# Tuning a nanobody against a PH domain-containing protein

The target is a PH domain-containing protein from jawed vertebrates (Gnathostomata).

Target sequence: MALVKSGSLWRQSSILRRWKKNWFDLWLDGTLVYYEDENRRQLEDCIHVKVNCINIKTGYECIEGLPPEQSSRECMLMIYLRDGSKLALSADSADDALAWKLAFLETKRNLIALKVMSFISQTEVNEHVSGE

Starting nanobody, numbered sequentially along the chain: QVQLQESGGGLVQAGGSLRLSCAASGTLSRFYSMGWYRQAPGKEREFVATILYNGLLVYADSVKGRFTISRDNAKNTVYLQMNSLKPEDTAVYYCAVKRRSNRDKRYWGQGTQVTVSS

Backbone model:
């Protein structure tokens, strides 16, 4: 199993709505695992985003809530899940927020590639990655 | 409010196997995740394995390939099958769960001792 992206993100807790920095691993099978820090000894949670993520908003699309004090709205990500919950995150830069979004979309690439191959693609179809 | 009872710990020689059980109060469908942590003397408690409500599995690198987490919904029980045990696996093993209603709070069992002699 391959890591698509790893790194720190701010995460907002669901009850107290406090921002806490966590270490995130995104695996190619769409498993998102996050820990208290990079030593990975304290699992915080894990989510199968490939199946459960229904939408991803970044930057100024994130009109709900406020970023952490040392960050800006450009750095925000909001992952919406099928069960109605959401994962509010903030990267260290707008570029990193975009890189995370592209990494999440890559975990869906196998499904998109399968659809393209079943249609016997006549043109390049990479709209899953670029159509955000 | 959640009660967890671990069992199955004990003394075993290196290379041996043990199976831990964690019986939970209430139905497993109310839990978001159920898993195992361990704490060796003088060390911080560390993650071992977890199973999510939808069957997704996550393992710590140090146990991957040797340990298997599973559940039995009829018995409201989560298991940790530990094979190829090593002396560094010696620890108190804790069952831990998160409820689906509050994923920010983890509930812990009292722990069961696993000792692996060389």
């Amino acid at each position: 199993m391959a890591l698509v992206k790893s790194g720190s993100l701010w995460r907002q807790s669901s009850i107290l709505r406090r921002w806490k920095k966590n270490w995130f691993d995104l695996w190619l099978d769409g498993t998102l695992v996050y820990y208290e820090d990079e030593n990975r000894r304290q699992l915080e949670d894990c989510i199968h985003v490939k199946v459960n993520c229904i939408n991803i908003k970044t930057g100024y699309e994130c009109i709900e809530g406020l970023p952490p004090e040392q960050s800006s709205r450009e750095c925000m990500l909001m992952i919406y899940l099928r069960d109605g919950s959401k994962l509010a995150l903030s990267a260290d830069s707008a570029d990193d927020a975009l890189a995370w979004k592209l990494a999440f979309l890559e975990t869906k690439r196998n499904l998109i590639a399968l659809k393209v191959m079943s249609f016997i693609s006549q043109t390049e179809v990479n709209e899953h990655v670029s159509g955000e | 409010q959640v009660q967890l009872q671990e069992s199955g710990g004990g003394l075993v020689q290196a290379g041996g196997s043990l199976r831990l059980s964690c019986a939970a109060s209430g139905t497993l469908s109310r839990f978001y995740s159920m898993g195992w942590y361990r704490q060796a003397p003088g060390k911080e408690r560390e993650f071992v394995a977890t199973i999510l409500y939808n069957g997704l599995l996550v393992y710590a690198d140090s146990v991957k390939g040797r340990f298997t987490i599973s559940r039995d919904n009829a018995k409201n029980t989560v298991y940790l099958q530990m094979n190829s045990l090593k002396p560094e696996d010696t620890a108190v093993y804790y069952c831990a769960v998160k409820r689906r209603s509050n994923r920010d709070k983890r509930y812990w069992g009292q722990g069961t001792q696993v000792t692996v002699s060389s």

Every structure and outcome here is a computed prediction, not a laboratory measurement.

## Trial 1: Tyr32 to Leu

Might changing the binder's Tyr32 to Leu be expected to weaken binding?

Result: Yes, poorer binding is expected. In CDR1, Tyr32 rests against the target's Asp45 and hydrogen-bonds to the backbone of Cys46. Leucine's side chain cannot make that bond, and the variant has no reliably predicted pose. The starting design remains the running best.

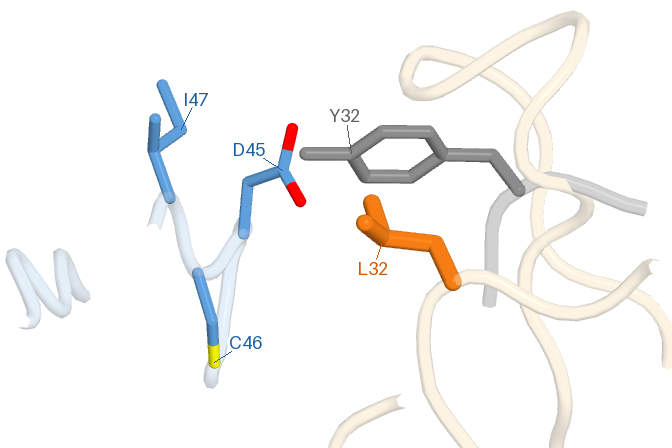
Tyr32 to Leu, with the old side chain in gray, the new one in orange, and target Asp45, Cys46 and Ile47 in blue. Here and below, any dashes link polar atoms that lie close in one sampled model; some don't hold up in repeat predictions, and the text doesn't count them.

## Trial 2: Asp104 to Glu

Is Asp104 to Glu predicted to make the binder less effective?

Result: No, more effective. This CDR3 position keeps its hydrogen bond to target Ser14 but loses the one to Ile15's backbone. Elsewhere, binder Lys98 gains a salt bridge with target Asp45, while binder Tyr32 and Tyr37 stop packing against Asp45 and Gln42, respectively. The longer side chain may let the loop settle more favorably. The change is carried forward.

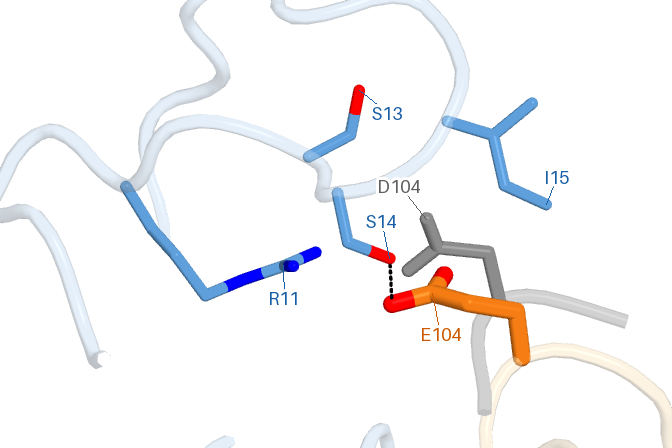
Asp104 to Glu, with target Arg11, Ser13, Ser14 and Ile15.

## Trial 3: Lys98 to Ala

Does Lys98 to Ala leave predicted binding unchanged?

Result: No, it falls sharply. Lys98 in CDR3 hydrogen-bonds to the backbone of target Glu44 and pairs with Asp45. Alanine has neither the reach nor the positive charge for this, which probably explains why no convincing pose emerges. Lysine stays.

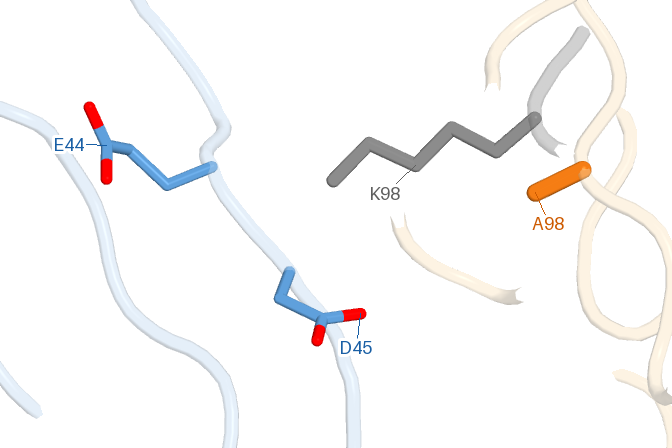
Lys98 to Ala, with target Glu44 and Asp45.

## Trial 4: Arg103 to Phe

Might the Arg103 to Phe variant be expected to bind more poorly?

Result: Yes, much poorer binding is expected. Arg103, also in CDR3, forms its own salt bridge with target Asp45. An uncharged aromatic ring seems a poor partner for that carboxylate, and the binder's placement becomes uncertain. The change is dropped.

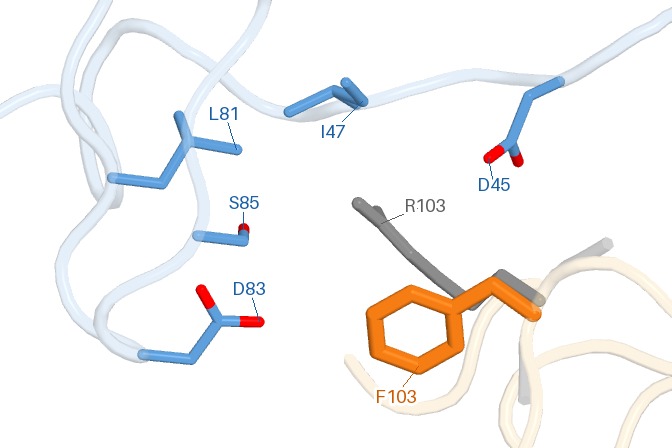
Arg103 to Phe, overlaid on the earlier design's pose, with target Asp45, Ile47, Leu81, Asp83 and Ser85.

## Trial 5: Val58 to Ser

Does Val58 to Ser make the modelled binder less effective?

Result: Yes, far less effective. Val58 in CDR2 nestles against Val33 and Cys46 on the target's strands. Serine is smaller and polar, so it likely covers this hydrophobic patch badly, and the variant lacks a dependable pose. Valine stays.

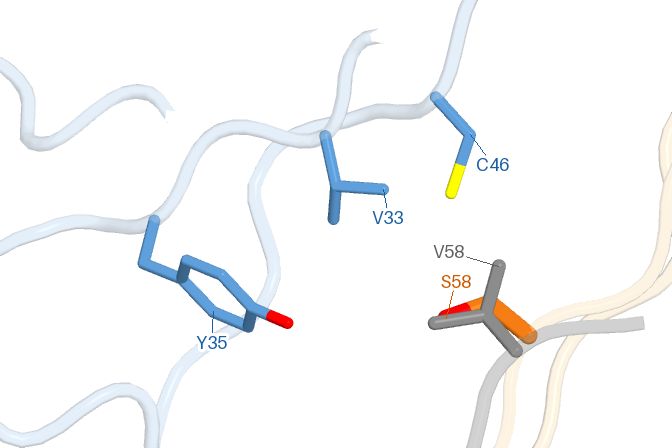
Val58 to Ser, with target Val33, Tyr35 and Cys46.

## Trial 6: Glu104 to Met

Does Glu104 to Met leave computed binding unchanged?

Result: No, it goes down. The binder's glutamate hydrogen-bonds to Ser14 in a target loop, whereas methionine only brushes Ser14 and Ile15. Similar length is apparently not enough when the side chain is largely nonpolar. The running best keeps Glu104.

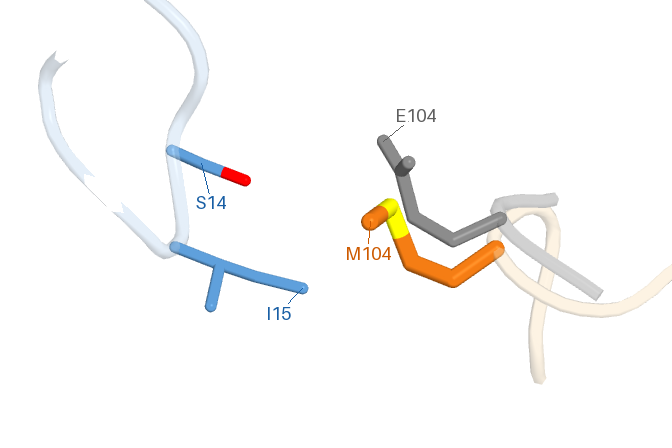
Glu104 to Met, with the old binder overlaid on the new pose beside target Ser14 and Ile15.

## Trial 7: Glu104 to Gln

Might Glu104 to Gln be expected to weaken binding?

Result: No; predicted binding is similar. The neutral amide gives up the hydrogen bond and only grazes target Ser14. Elsewhere, the backbone of binder Leu57 gains hydrogen bonding to target His128, and binder Tyr59 meets target Glu127, which may offset the loss. With no clear gain, Glu104 stays.

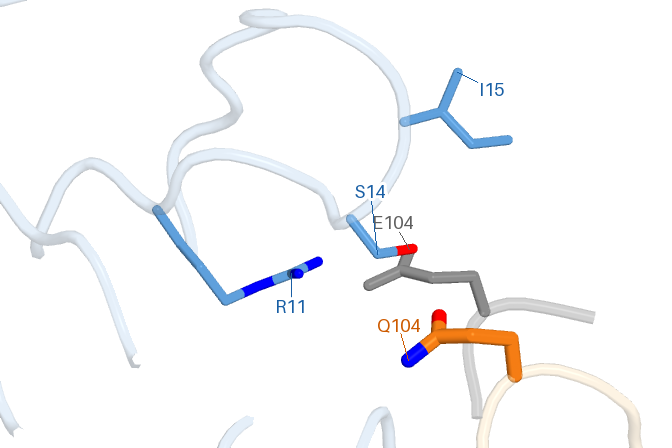
Glu104 to Gln, with target Arg11, Ser14 and Ile15.

## Trial 8: Glu104 to Thr

Is Glu104 to Thr predicted to make the binder less effective?

Result: No; about equally effective. Small, polar threonine makes only glancing contact with target Ser14 and Ile15. This suggests that neither glutamate's charge nor its hydrogen bond to Ser14 is essential. The running best is unchanged.

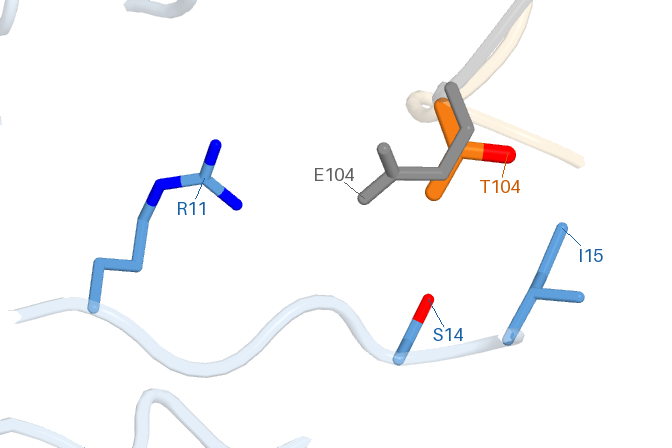
Glu104 to Thr, with target Arg11, Ser14 and Ile15.

## Trial 9: Arg103 to Leu

Does Arg103 to Leu leave predicted binding unchanged?

Result: No, it drops steeply. Leucine cannot replace the salt bridge to target Asp45, and no trustworthy pose is found. Aliphatic and aromatic replacements both fare badly, pointing to a need for arginine's charged, hydrogen-bonding tip. Arg103 stays.

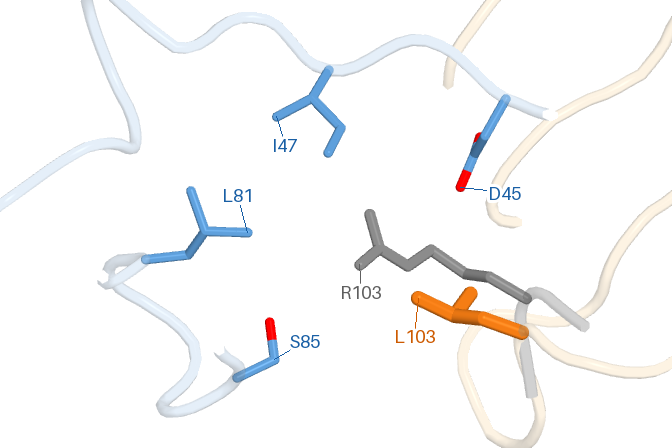
Arg103 to Leu, overlaid on the earlier design's pose, with target Asp45, Ile47, Leu81 and Ser85.

## Trial 10: Asn54 to Ser

Might the Asn54 to Ser variant be expected to bind more poorly?

Result: No; it is predicted to bind better. Asn54 in CDR2 only skims target His48, and the smaller serine has no lasting contact with the target. The contacts do not explain the gain. Ser54 joins Glu104 in the running best.

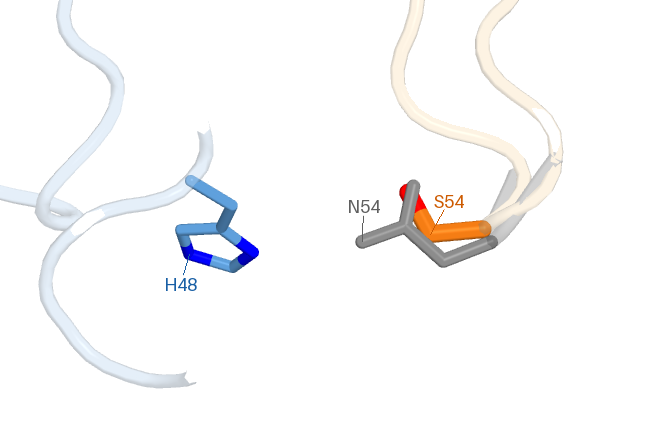
Asn54 to Ser, with target His48.

## Trial 11: Asn102 to Ile

Does Asn102 to Ile make the modelled binder less effective?

Result: Yes, much less effective. Asn102 in CDR3 has only faint contact with target Ile15, yet isoleucine leaves the pose in doubt. So slight a contact cannot account for the loss; perhaps a branched, hydrophobic side chain disturbs the loop's shape. Asparagine stays.

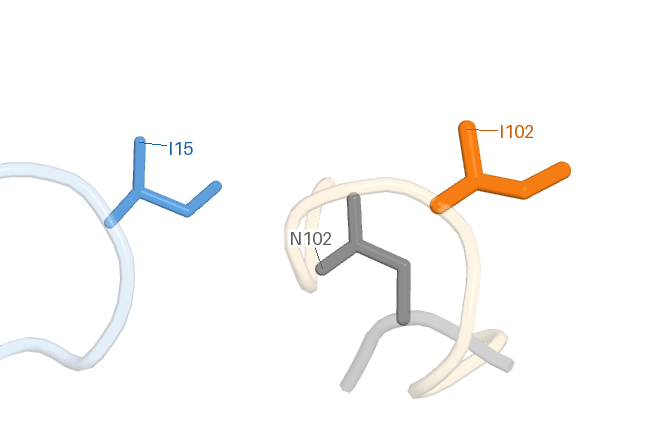
Asn102 to Ile, overlaid on the earlier design's pose, with target Ile15.

## Trial 12: Lys98 to Ser

Does Lys98 to Ser leave computed binding unchanged?

Result: No, it falls a long way. Serine keeps no stable hold on the target, losing both the bond to Glu44's backbone and the salt bridge with Asp45. Together with the alanine result, this suggests that polarity alone cannot replace length and charge. Lys98 stays.

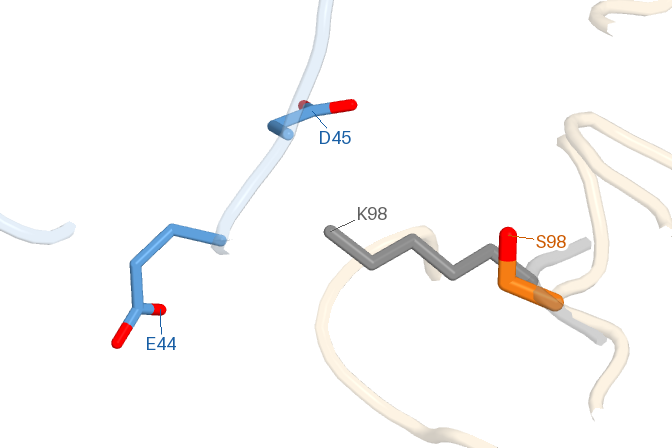
Lys98 to Ser, with target Glu44 and Asp45.

## Trial 13: Tyr32 to Pro

Might Tyr32 to Pro be expected to weaken binding?

Result: No; similar binding is expected. Proline loses the hydrogen bond to target Cys46 and makes no consistent contact, but the pose shifts. Binder Tyr53 now lies against target Cys46 and Ile47 and hydrogen-bonds to His48's backbone. Meanwhile, binder Val58 leaves target Val33, and binder Arg103 loses its bridge to Asp45 and its packing against Ile47.

The new contacts may balance those lost, a compensation not seen with leucine at this position. The running best keeps Tyr32.

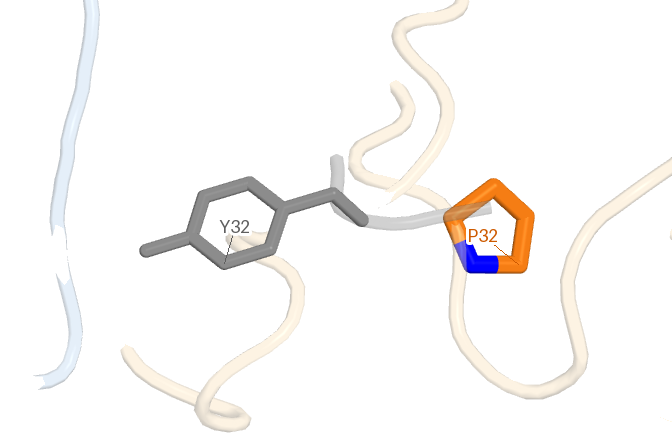
Tyr32 to Pro, with the old binder overlaid on the new pose and no target residue near enough to draw.

## Trial 14: Glu104 to His

Is Glu104 to His predicted to make the binder less effective?

Result: Yes, less effective. In the running best, Glu104 sits against target Ser13 and Ser14, hydrogen-bonding to the latter's side chain and backbone. Histidine hardly meets Ser14, and binder Arg103 loses its packing against target Ile47. A rigid ring may fit here less easily than glutamate, glutamine or threonine. The change is dropped.

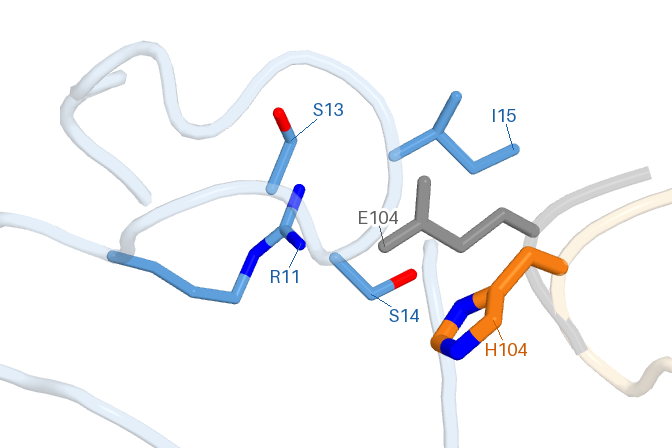
Glu104 to His, with target Arg11, Ser13, Ser14 and Ile15.

## Trial 15: Leu52 to Thr

Does Leu52 to Thr leave predicted binding unchanged?

Result: No, it goes up. Leu52 in CDR2 presses against target Cys46, which threonine only just reaches. However, binder Leu56 gains packing against target Cys46 and Ile47, while binder Arg103 loses its Ile47 contact. The smaller side chain may make room for Leu56 to settle along the strand. Thr52 is carried forward.

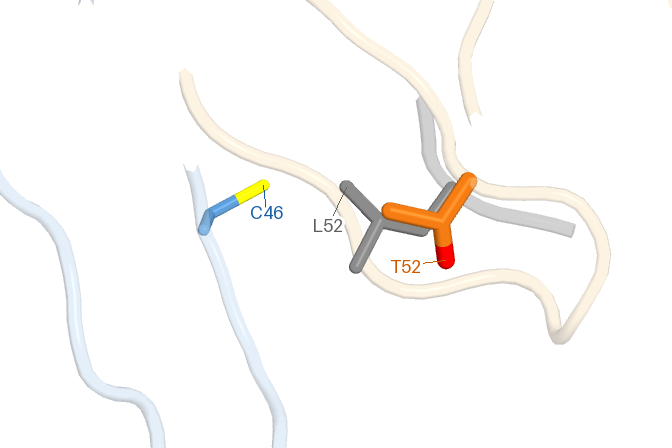
Leu52 to Thr, with target Cys46.

## Trial 16: Leu56 to Tyr

Might the Leu56 to Tyr variant be expected to bind more poorly?

Result: Yes, far poorer binding is expected. Leu56 in CDR2 fits against target Thr31, Cys46, Ile47 and His48. Tyrosine retains only the His48 contact, and binder Glu104 also loses its packing against target Ile15. The larger, flat ring probably cannot follow this surface as leucine does. Leu56 stays.

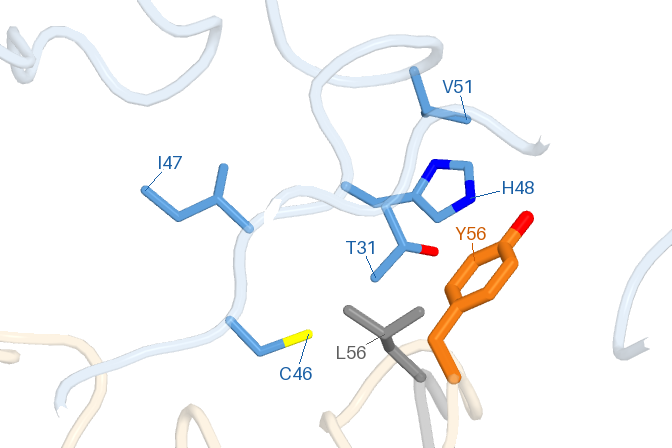
Leu56 to Tyr, with target Thr31, Cys46, Ile47, His48 and Val51.

## The final design

The best design overall combines Leu52 to Thr, Asn54 to Ser and Asp104 to Glu. It is predicted to bind far better than the starting nanobody, and its interface is modelled with confidence.

Final sequence: QVQLQESGGGLVQAGGSLRLSCAASGTLSRFYSMGWYRQAPGKEREFVATITYSGLLVYADSVKGRFTISRDNAKNTVYLQMNSLKPEDTAVYYCAVKRRSNREKRYWGQGTQVTVSS

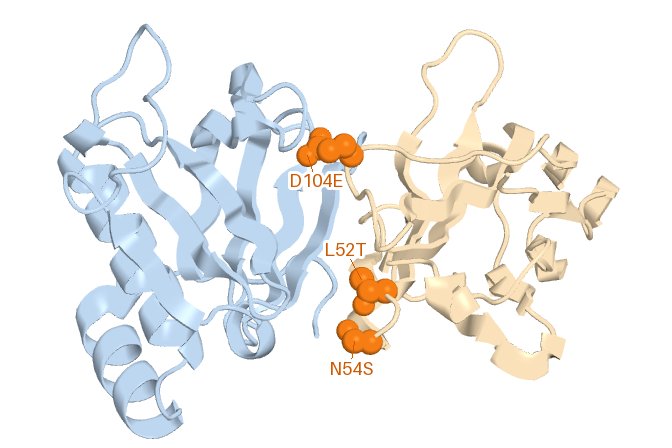
The whole final complex, with the target in pale blue, the binder in pale orange and the side chains that differ from the start as orange spheres.

## What this target wants from a binder

The predictions favor a binder that engages the target strand from Glu44 to His48. At its acidic end, they prefer long, positive side chains: binder Lys98 and Arg103 both pair with Asp45. Toward the other end, they prefer aliphatic packing from binder Leu56 and Val58 around Cys46, with the smaller threonine at position 52.

Binder Tyr32 hydrogen-bonds to this strand's backbone, though proline is tolerated with a shifted pose. Binder Tyr37, Arg45, Glu46, Phe47, Thr50 and Arg106 contact the target from Arg41 to Glu44, but their preferences are untested.

Beside target Ser14, the predictions favor glutamate over aspartate at binder position 104, with glutamine and threonine doing about as well as glutamate. They also favor Ser54 and Asn102, showing that binder positions with little direct contact can matter.

The changes to avoid, according to these predictions, are short neutral side chains at binder position 98, hydrophobic ones at 103, leucine at 32, tyrosine at 56, serine at 58, isoleucine at 102, and methionine or histidine at 104.